Q: The target is SAT2 from Flustrina: MEGFKIRKATKDDCSEILLMIKELAAFEEMPSDVVKISEETLIEDGFNSNPPFFHAAMADLDGVSVGYVVYYYCYSAFQGGQLLYLEDLYVKESYRGKGYGKKLLKYLMEEAMRQECVCMQWCVLNWNIKAIDFYKSLGAYDLTLKDNIHMYRLYQDTMKKLVA

The starting binder is a nanobody, numbered sequentially along its chain: QVQLQESGGGLVQAGGSLRLSCAASGRTDSIYGMAWFRQTPGKEREFVAAIDSEDDTTLYADSVKGRLTISRGNAKNTVSLQMNVLKPDDTAVYYCAANSNLFTPGKVYWGQGTQVTVSS

The two are predicted to dock like this:
Amino acid sequence: MEGFKIRKATKDDCSEILLMIKELAAFEEMPSDVVKISEETLIEDGFNSNPPFFHAAMADLDGVSVGYVVYYYCYSAFQGGQLLYLEDLYVKESYRGKGYGKKLLKYLMEEAMRQECVCMQWCVLNWNIKAIDFYKSLGAYDLTLKDNIHMYRLYQDTMKKLVA
Amino acid sequence: QVQLQESGGGLVQAGGSLRLSCAASGRTDSIYGMAWFRQTPGKEREFVAAIDSEDDTTLYADSVKGRLTISRGNAKNTVSLQMNVLKPDDTAVYYCAANSNLFTPGKVYWGQGTQVTVSS
Repeated sequence: MEGFKIRKATKDDCSEILLMIKELAAFEEMPSDVVKISEETLIEDGFNSNPPFFHAAMADLDGVSVGYVVYYYCYSAFQGGQLLYLEDLYVKESYRGKGYGKKLLKYLMEEAMRQECVCMQWCVLNWNIKAIDFYKSLGAYDLTLKDNIHMYRLYQDTMKKLVA
Repeated sequence: QVQLQESGGGLVQAGGSLRLSCAASGRTDSIYGMAWFRQTPGKEREFVAAIDSEDDTTLYADSVKGRLTISRGNAKNTVSLQMNVLKPDDTAVYYCAANSNLFTPGKVYWGQGTQVTVSS
């Protein structure tokens, strides 16, 4: 490997993680009154909180960050234990097609096994052809197709109305 | 920021054809794939077809296989939807979408939509 490595993030990585989150979500174009992610929020939520709200790892090539993952642990009563939930997996555009995303996913599988997780879970756009083909090739179980479940979200404004 | 602009909608008789087009502008080097969706009033937005940004691999909803064809357009970051043997049930607003991340969901960009109306 040409100096490629994956490592746990530290609070010193939060500025770079923020830049990559902005690339992934285009936050830099948003008006000032939208809920904002900031370096300070990442530090507080991922590194100063106990327990942390999220965990992160960095992919580095020759000392330069080329990608990241954000993940967290949650509980599955049906599976009878802790699972690792993959929130973000991103590789910088100029480093596409080099297998770095697959290596980040393998790193998370190893971390899940080390933490004795019963499974690893994530989402993908149902029209993301290449990602779905890859996940099928790993033997991943498609919860949406096979179990007919929907994922729901209540946004903050809606929750405020309901509890007022 | 990516902007998507659809064109080519209109009124057509059953059995007829239309060709929709979508052009992406702005930060288009971040796009991994583009897609068409459609929506009728009172229903959820429905997937129609998708195409990969690099190698023209395609995916179709079962309801449109053999009649609708997604393809890469002549201009960079343009996709087309060729719609043949149109049925009244194909009447909908058609939306272009673009995906900005490969492995996990990222930002999905949406166009404003173009109306397709199929008369019986």

Where do they meet?

A: The binder's CDR3 lies along target L24, the strand L86 to Y90 and the loop C123 to N128. Target W127 nestles among framework and CDR residues, while CDR1 faces E93 and R96, and CDR2 reaches I129 and K130. All structures and outcomes here are model predictions, untested by experiment.

Q: The first trial is M34I+N101L. Binder M34 grazes target W127, while N101 rests on L24 and hydrogen-bonds to the L89 backbone. What happens?

A: Predicted affinity is much lower, and no reliable pose emerges. Leucine cannot make asparagine's side-chain hydrogen bond, a plausible cost, though M34I may contribute.

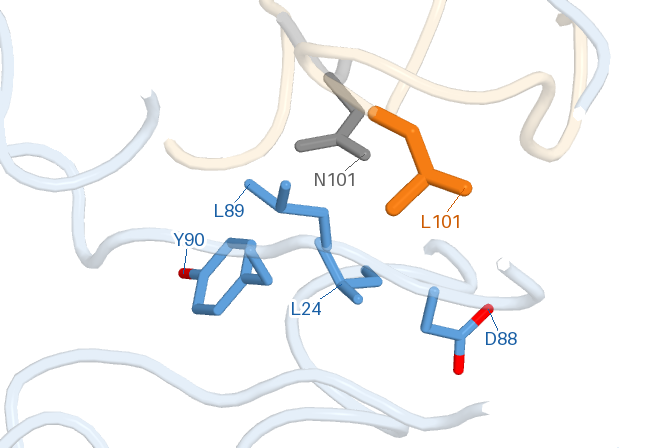
N101L near target L24, D88, L89 and Y90, with the old side chain gray, the new one orange and target residues blue. Throughout, dashed lines are the polar contacts of just the one model drawn; the description keeps to bonds found in a majority of the models.

Q: What about G33A+F103V? Binder G33 hardly reaches W127; F103 lies against target L89 and G101, and its backbone bonds to Y135.

A: The pair is predicted to diminish binding sharply, leaving the pose uncertain. Valine may be too short to fill the ring's space, or position 33 may need glycine's flexibility.

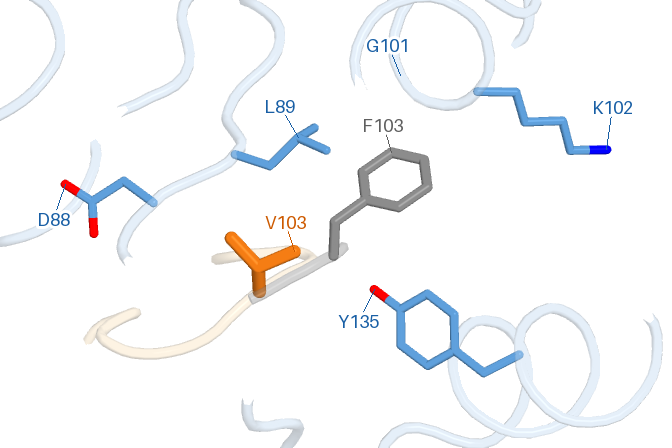
F103V, laid onto the earlier design's pose, with target L89, G101, K102 and Y135.

Q: Next is M34I+K107G. Besides M34's glancing contact, binder K107 touches target A25 and makes a backbone-to-backbone hydrogen bond with L24.

A: Predicted affinity is lower, again without a dependable pose. Both variants carrying M34I fare poorly, which casts suspicion on isoleucine there without isolating it.

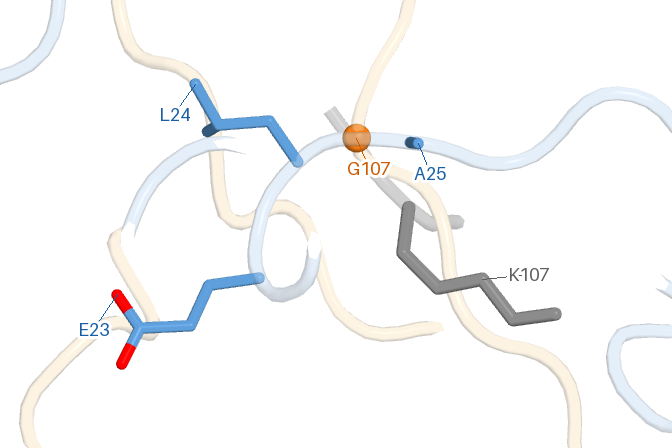
K107G beside target E23, L24 and A25.

Q: And M34E alone, at that same fringe of W127?

A: It is predicted to boost binding, and this design becomes the running best. Glutamate also only brushes W127, so the contacts don't explain the gain.

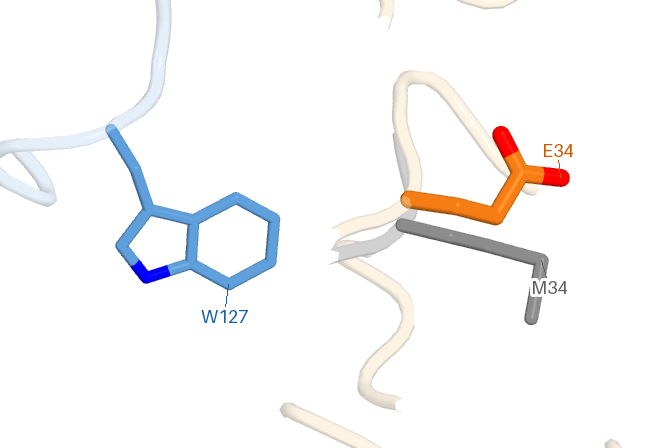
M34E with target W127.

Q: On that background, how does D55E+T104N fare? Binder D55 forms a salt bridge with K130; T104 contacts L86, D88 and L89, bonding to the L89 backbone.

A: Predicted affinity falls steeply, and the pose is unresolved. Glutamate keeps the charge and asparagine the polarity, so length and shape probably matter at one or both positions.

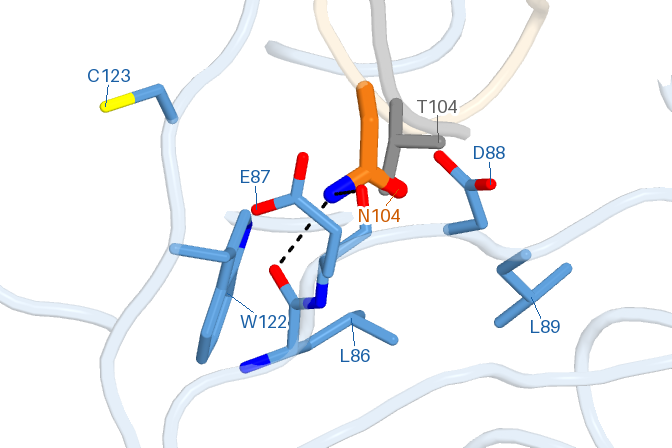
T104N among target L86, D88, L89, W122 and C123.

Q: Then comes L59Y+V108L. Binder L59 leans on I129, and V108 on L125 and W127.

A: A large drop in affinity is predicted, with no trustworthy placement. Both replacements add bulk, which may crowd this hydrophobic stretch of the target.

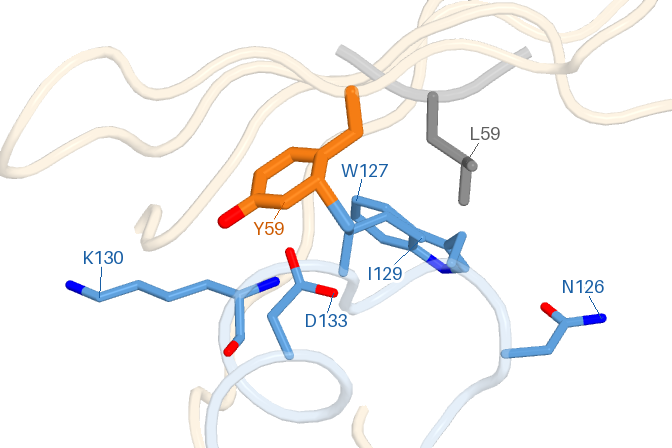
L59Y near target W127, I129 and K130.

Q: What of A35I+A98I? Binder A35 sits against W127, which A98 only skims.

A: These are predicted to diminish binding greatly, and no convincing pose results. Branched side chains could intrude on the tryptophan's space or disturb the nanobody's own packing.

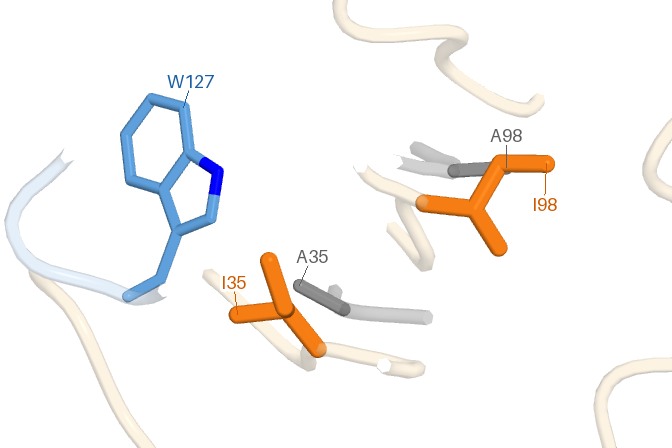
A35I+A98I with target W127.

Q: Now T57S+L102F. Binder T57 touches I129, and L102 hydrogen-bonds to N128 through its backbone.

A: Predicted affinity is much higher, making this the running best. F102 keeps the backbone bond and settles against K130 and A131, while S57 makes only light contact with I129 and K130. Binder D55 also packs against K130, and N101 gains a backbone bond to N128. A ring lying on lysine's hydrocarbon stem is a likely benefit, though the replacements aren't tested separately.

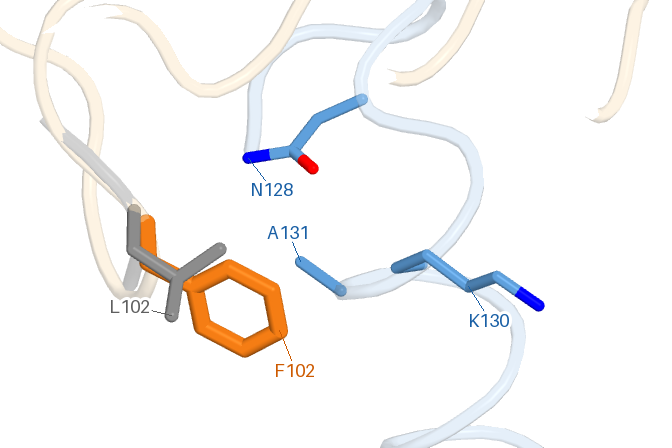
L102F with target N128, K130 and A131.

Q: From there, what does F102Y+G106R do? Binder F102 covers K130 and A131, and G106 scarcely meets L24.

A: Predicted affinity is essentially unchanged, so the running best stands. Y102 keeps the ring's contacts and adds a bond to the K130 backbone. R106 forms a salt bridge with D88 and hydrogen bonds to Y68 and the M20 and I21 backbones. However, binder K107 loses its bond to L24, and N101 its contact there. Those losses, or the cost of burying polar groups, may cancel the gains.

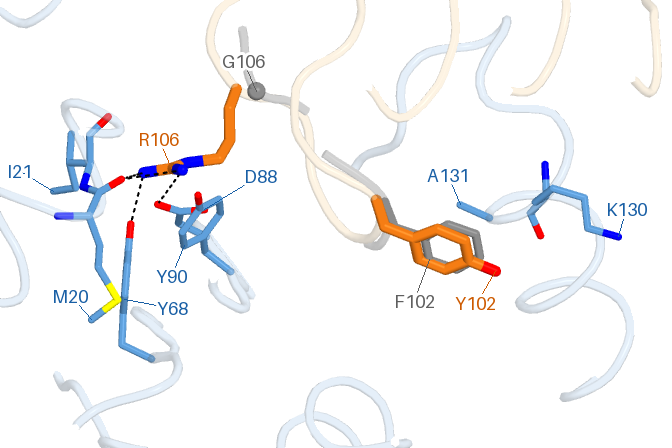
F102Y+G106R with target M20, I21, Y68, D88, K130 and A131.

Q: And F102D+K107S? This replaces the same ring, plus the lysine that bonds to L24 and now touches A26.

A: Binding is predicted to diminish heavily. D102 retains the N128 bond but no longer covers K130 and A131, and S107 bonds to the A25 backbone instead of L24. A negative charge near K130 seems a poor substitute for a ring, although either replacement could be responsible.

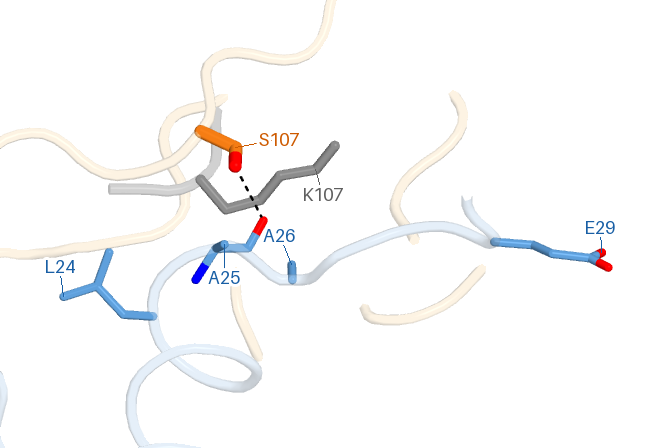
K107S near target L24, A25, A26 and E29.

Q: What about P105A alone? The binder's proline lies on C123, V124 and L125.

A: Predicted affinity is lower. Alanine gains a backbone bond with C123 but loses L125. Binder N101 also gives up its L89 bond, and F103 its contacts with K102 and F134. Proline's rigidity probably holds these neighbors in position.

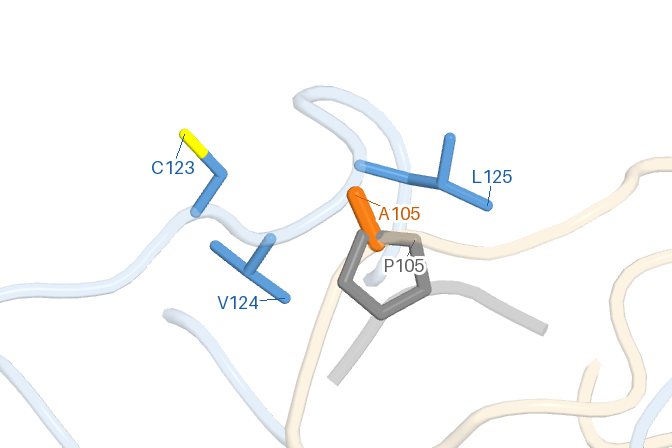
P105A against target C123, V124 and L125.

Q: Next is D29S+K107G. Binder D29 sits close to the likewise negative E93, and K107 contacts L24 and A26.

A: The combination is predicted to boost binding and becomes the running best. S29 hydrogen-bonds to E93, plausibly turning repulsion into attraction. G107 keeps the L24 bond, which needs no side chain, and binder Y109 now reaches A26. Credit can't be divided, but K107G's earlier poor showing may have come from its partner, M34I.

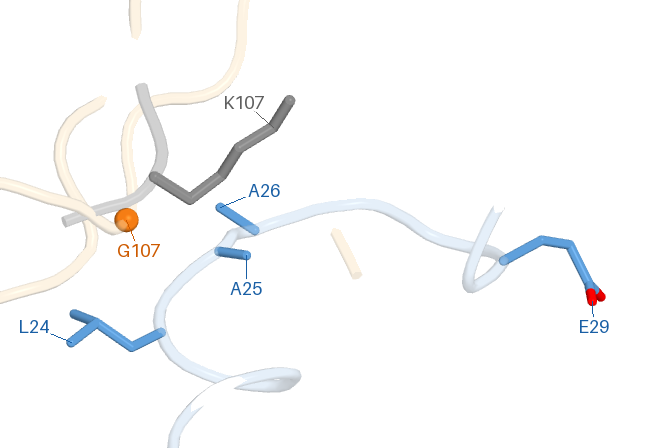
K107G beside target L24, A25, A26 and E29.

Q: How does F102M+Y109F compare? Binder F102 still covers K130 and A131, and Y109 rests on A26 and F27.

A: Here predicted affinity is lower. M102 touches the same residues as the ring did, while F109 only grazes L24 and A26. Flexible methionine may fit less snugly, or the lost packing at 109 may be the cost.

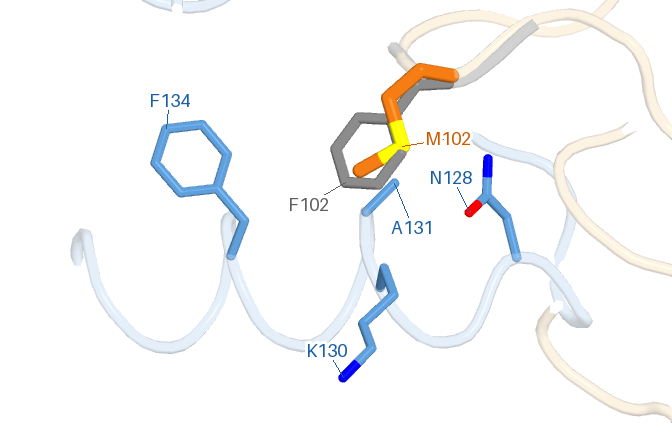
F102M with target N128, K130, A131 and F134.

Q: And T58I+F102L? Binder T58 has only marginal contact with I129, and the ring over K130 and A131 reverts to leucine.

A: Predicted affinity is far lower. I58 stays peripheral and L102 still reaches K130 and A131, so the contacts alone don't account for it. The result fits a preference for a flat aromatic surface at 102, though T58I may share the blame.

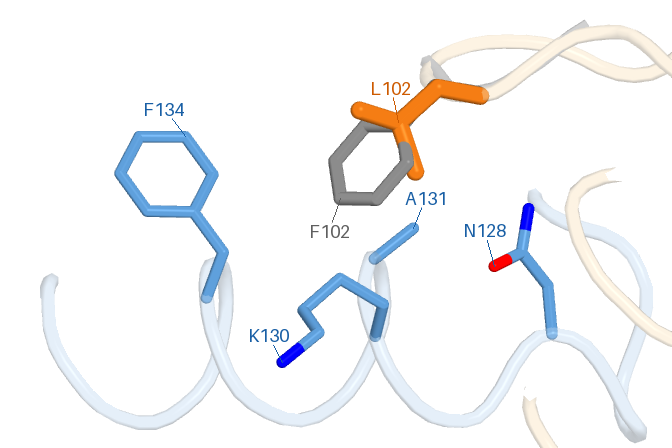
F102L with target N128, K130, A131 and F134.

Q: What does F102S+G107A bring? It replaces that ring again, along with the glycine bonded to L24.

A: It is predicted to diminish binding severely. Both backbone bonds survive and A107 touches A25, but S102 loses the packing on K130 and A131. That loss is a likely cause, possibly compounded by the alanine.

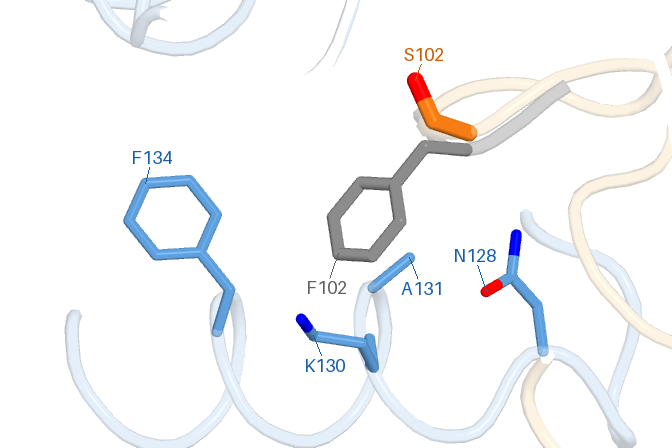
F102S with target N128, K130, A131 and F134.

Q: And G107I alone, where the binder's glycine contributes just its backbone bond to L24?

A: Lower affinity is predicted. Isoleucine preserves the bond and adds contact with A25, so extra contact is no guarantee of improvement. A branched residue may strain a loop shape that glycine adopts easily.

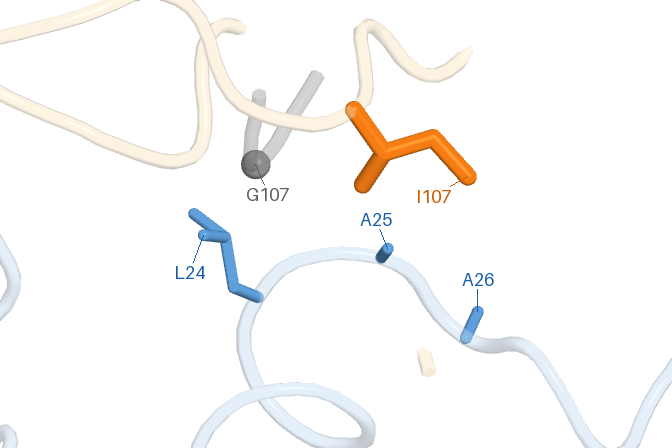
G107I beside target L24, A25 and A26.

Q: Which design is best overall?

A: The one carrying D29S+M34E+T57S+L102F+K107G, with a confidently modelled interface and much higher predicted affinity than the start: QVQLQESGGGLVQAGGSLRLSCAASGRTSSIYGEAWFRQTPGKEREFVAAIDSEDDSTLYADSVKGRLTISRGNAKNTVSLQMNVLKPDDTAVYYCAANSNFFTPGGVYWGQGTQVTVSS

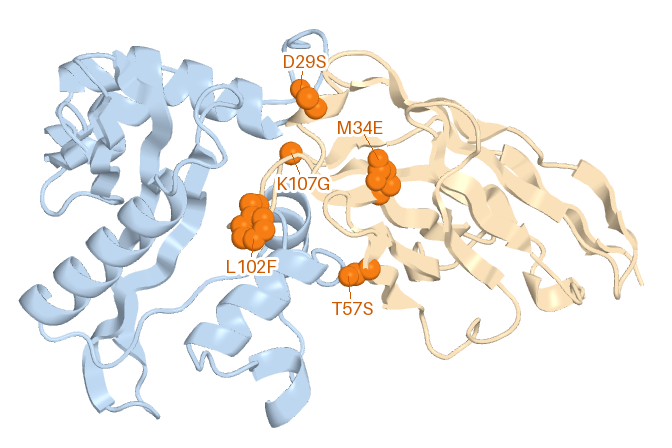
The whole final complex, with the target pale blue, the binder pale orange and side chains that differ from the start as orange spheres.

Q: What does this target want from a binder?

A: The predictions favor a CDR3 that combines hydrophobic packing with backbone hydrogen bonds. Binder 102 does best with an aromatic ring over target K130 and A131; every non-aromatic substitute for that ring fares worse, though always alongside another replacement. F103 supplies a ring among target L89, G101, K102, F134 and Y135, and polar N101 and T104 bond to the L89 backbone. Single replacements support proline over alanine at 105 and glycine over isoleucine at 107.

Around target W127, the favored design keeps small A35, A50 and A97, aromatic F37 and F47, and aliphatic L59 and V108. Glutamate is preferred to methionine at 34, for unclear reasons. At the edges, binder D55 pairs with K130, neutral S29 bonds to E93, and Y109 rests on A26 and F27.

The predictions argue against added bulk around W127, shrinking the rings at 102 and 103, or loosening the loop at 105, and probably against a negative charge facing E93.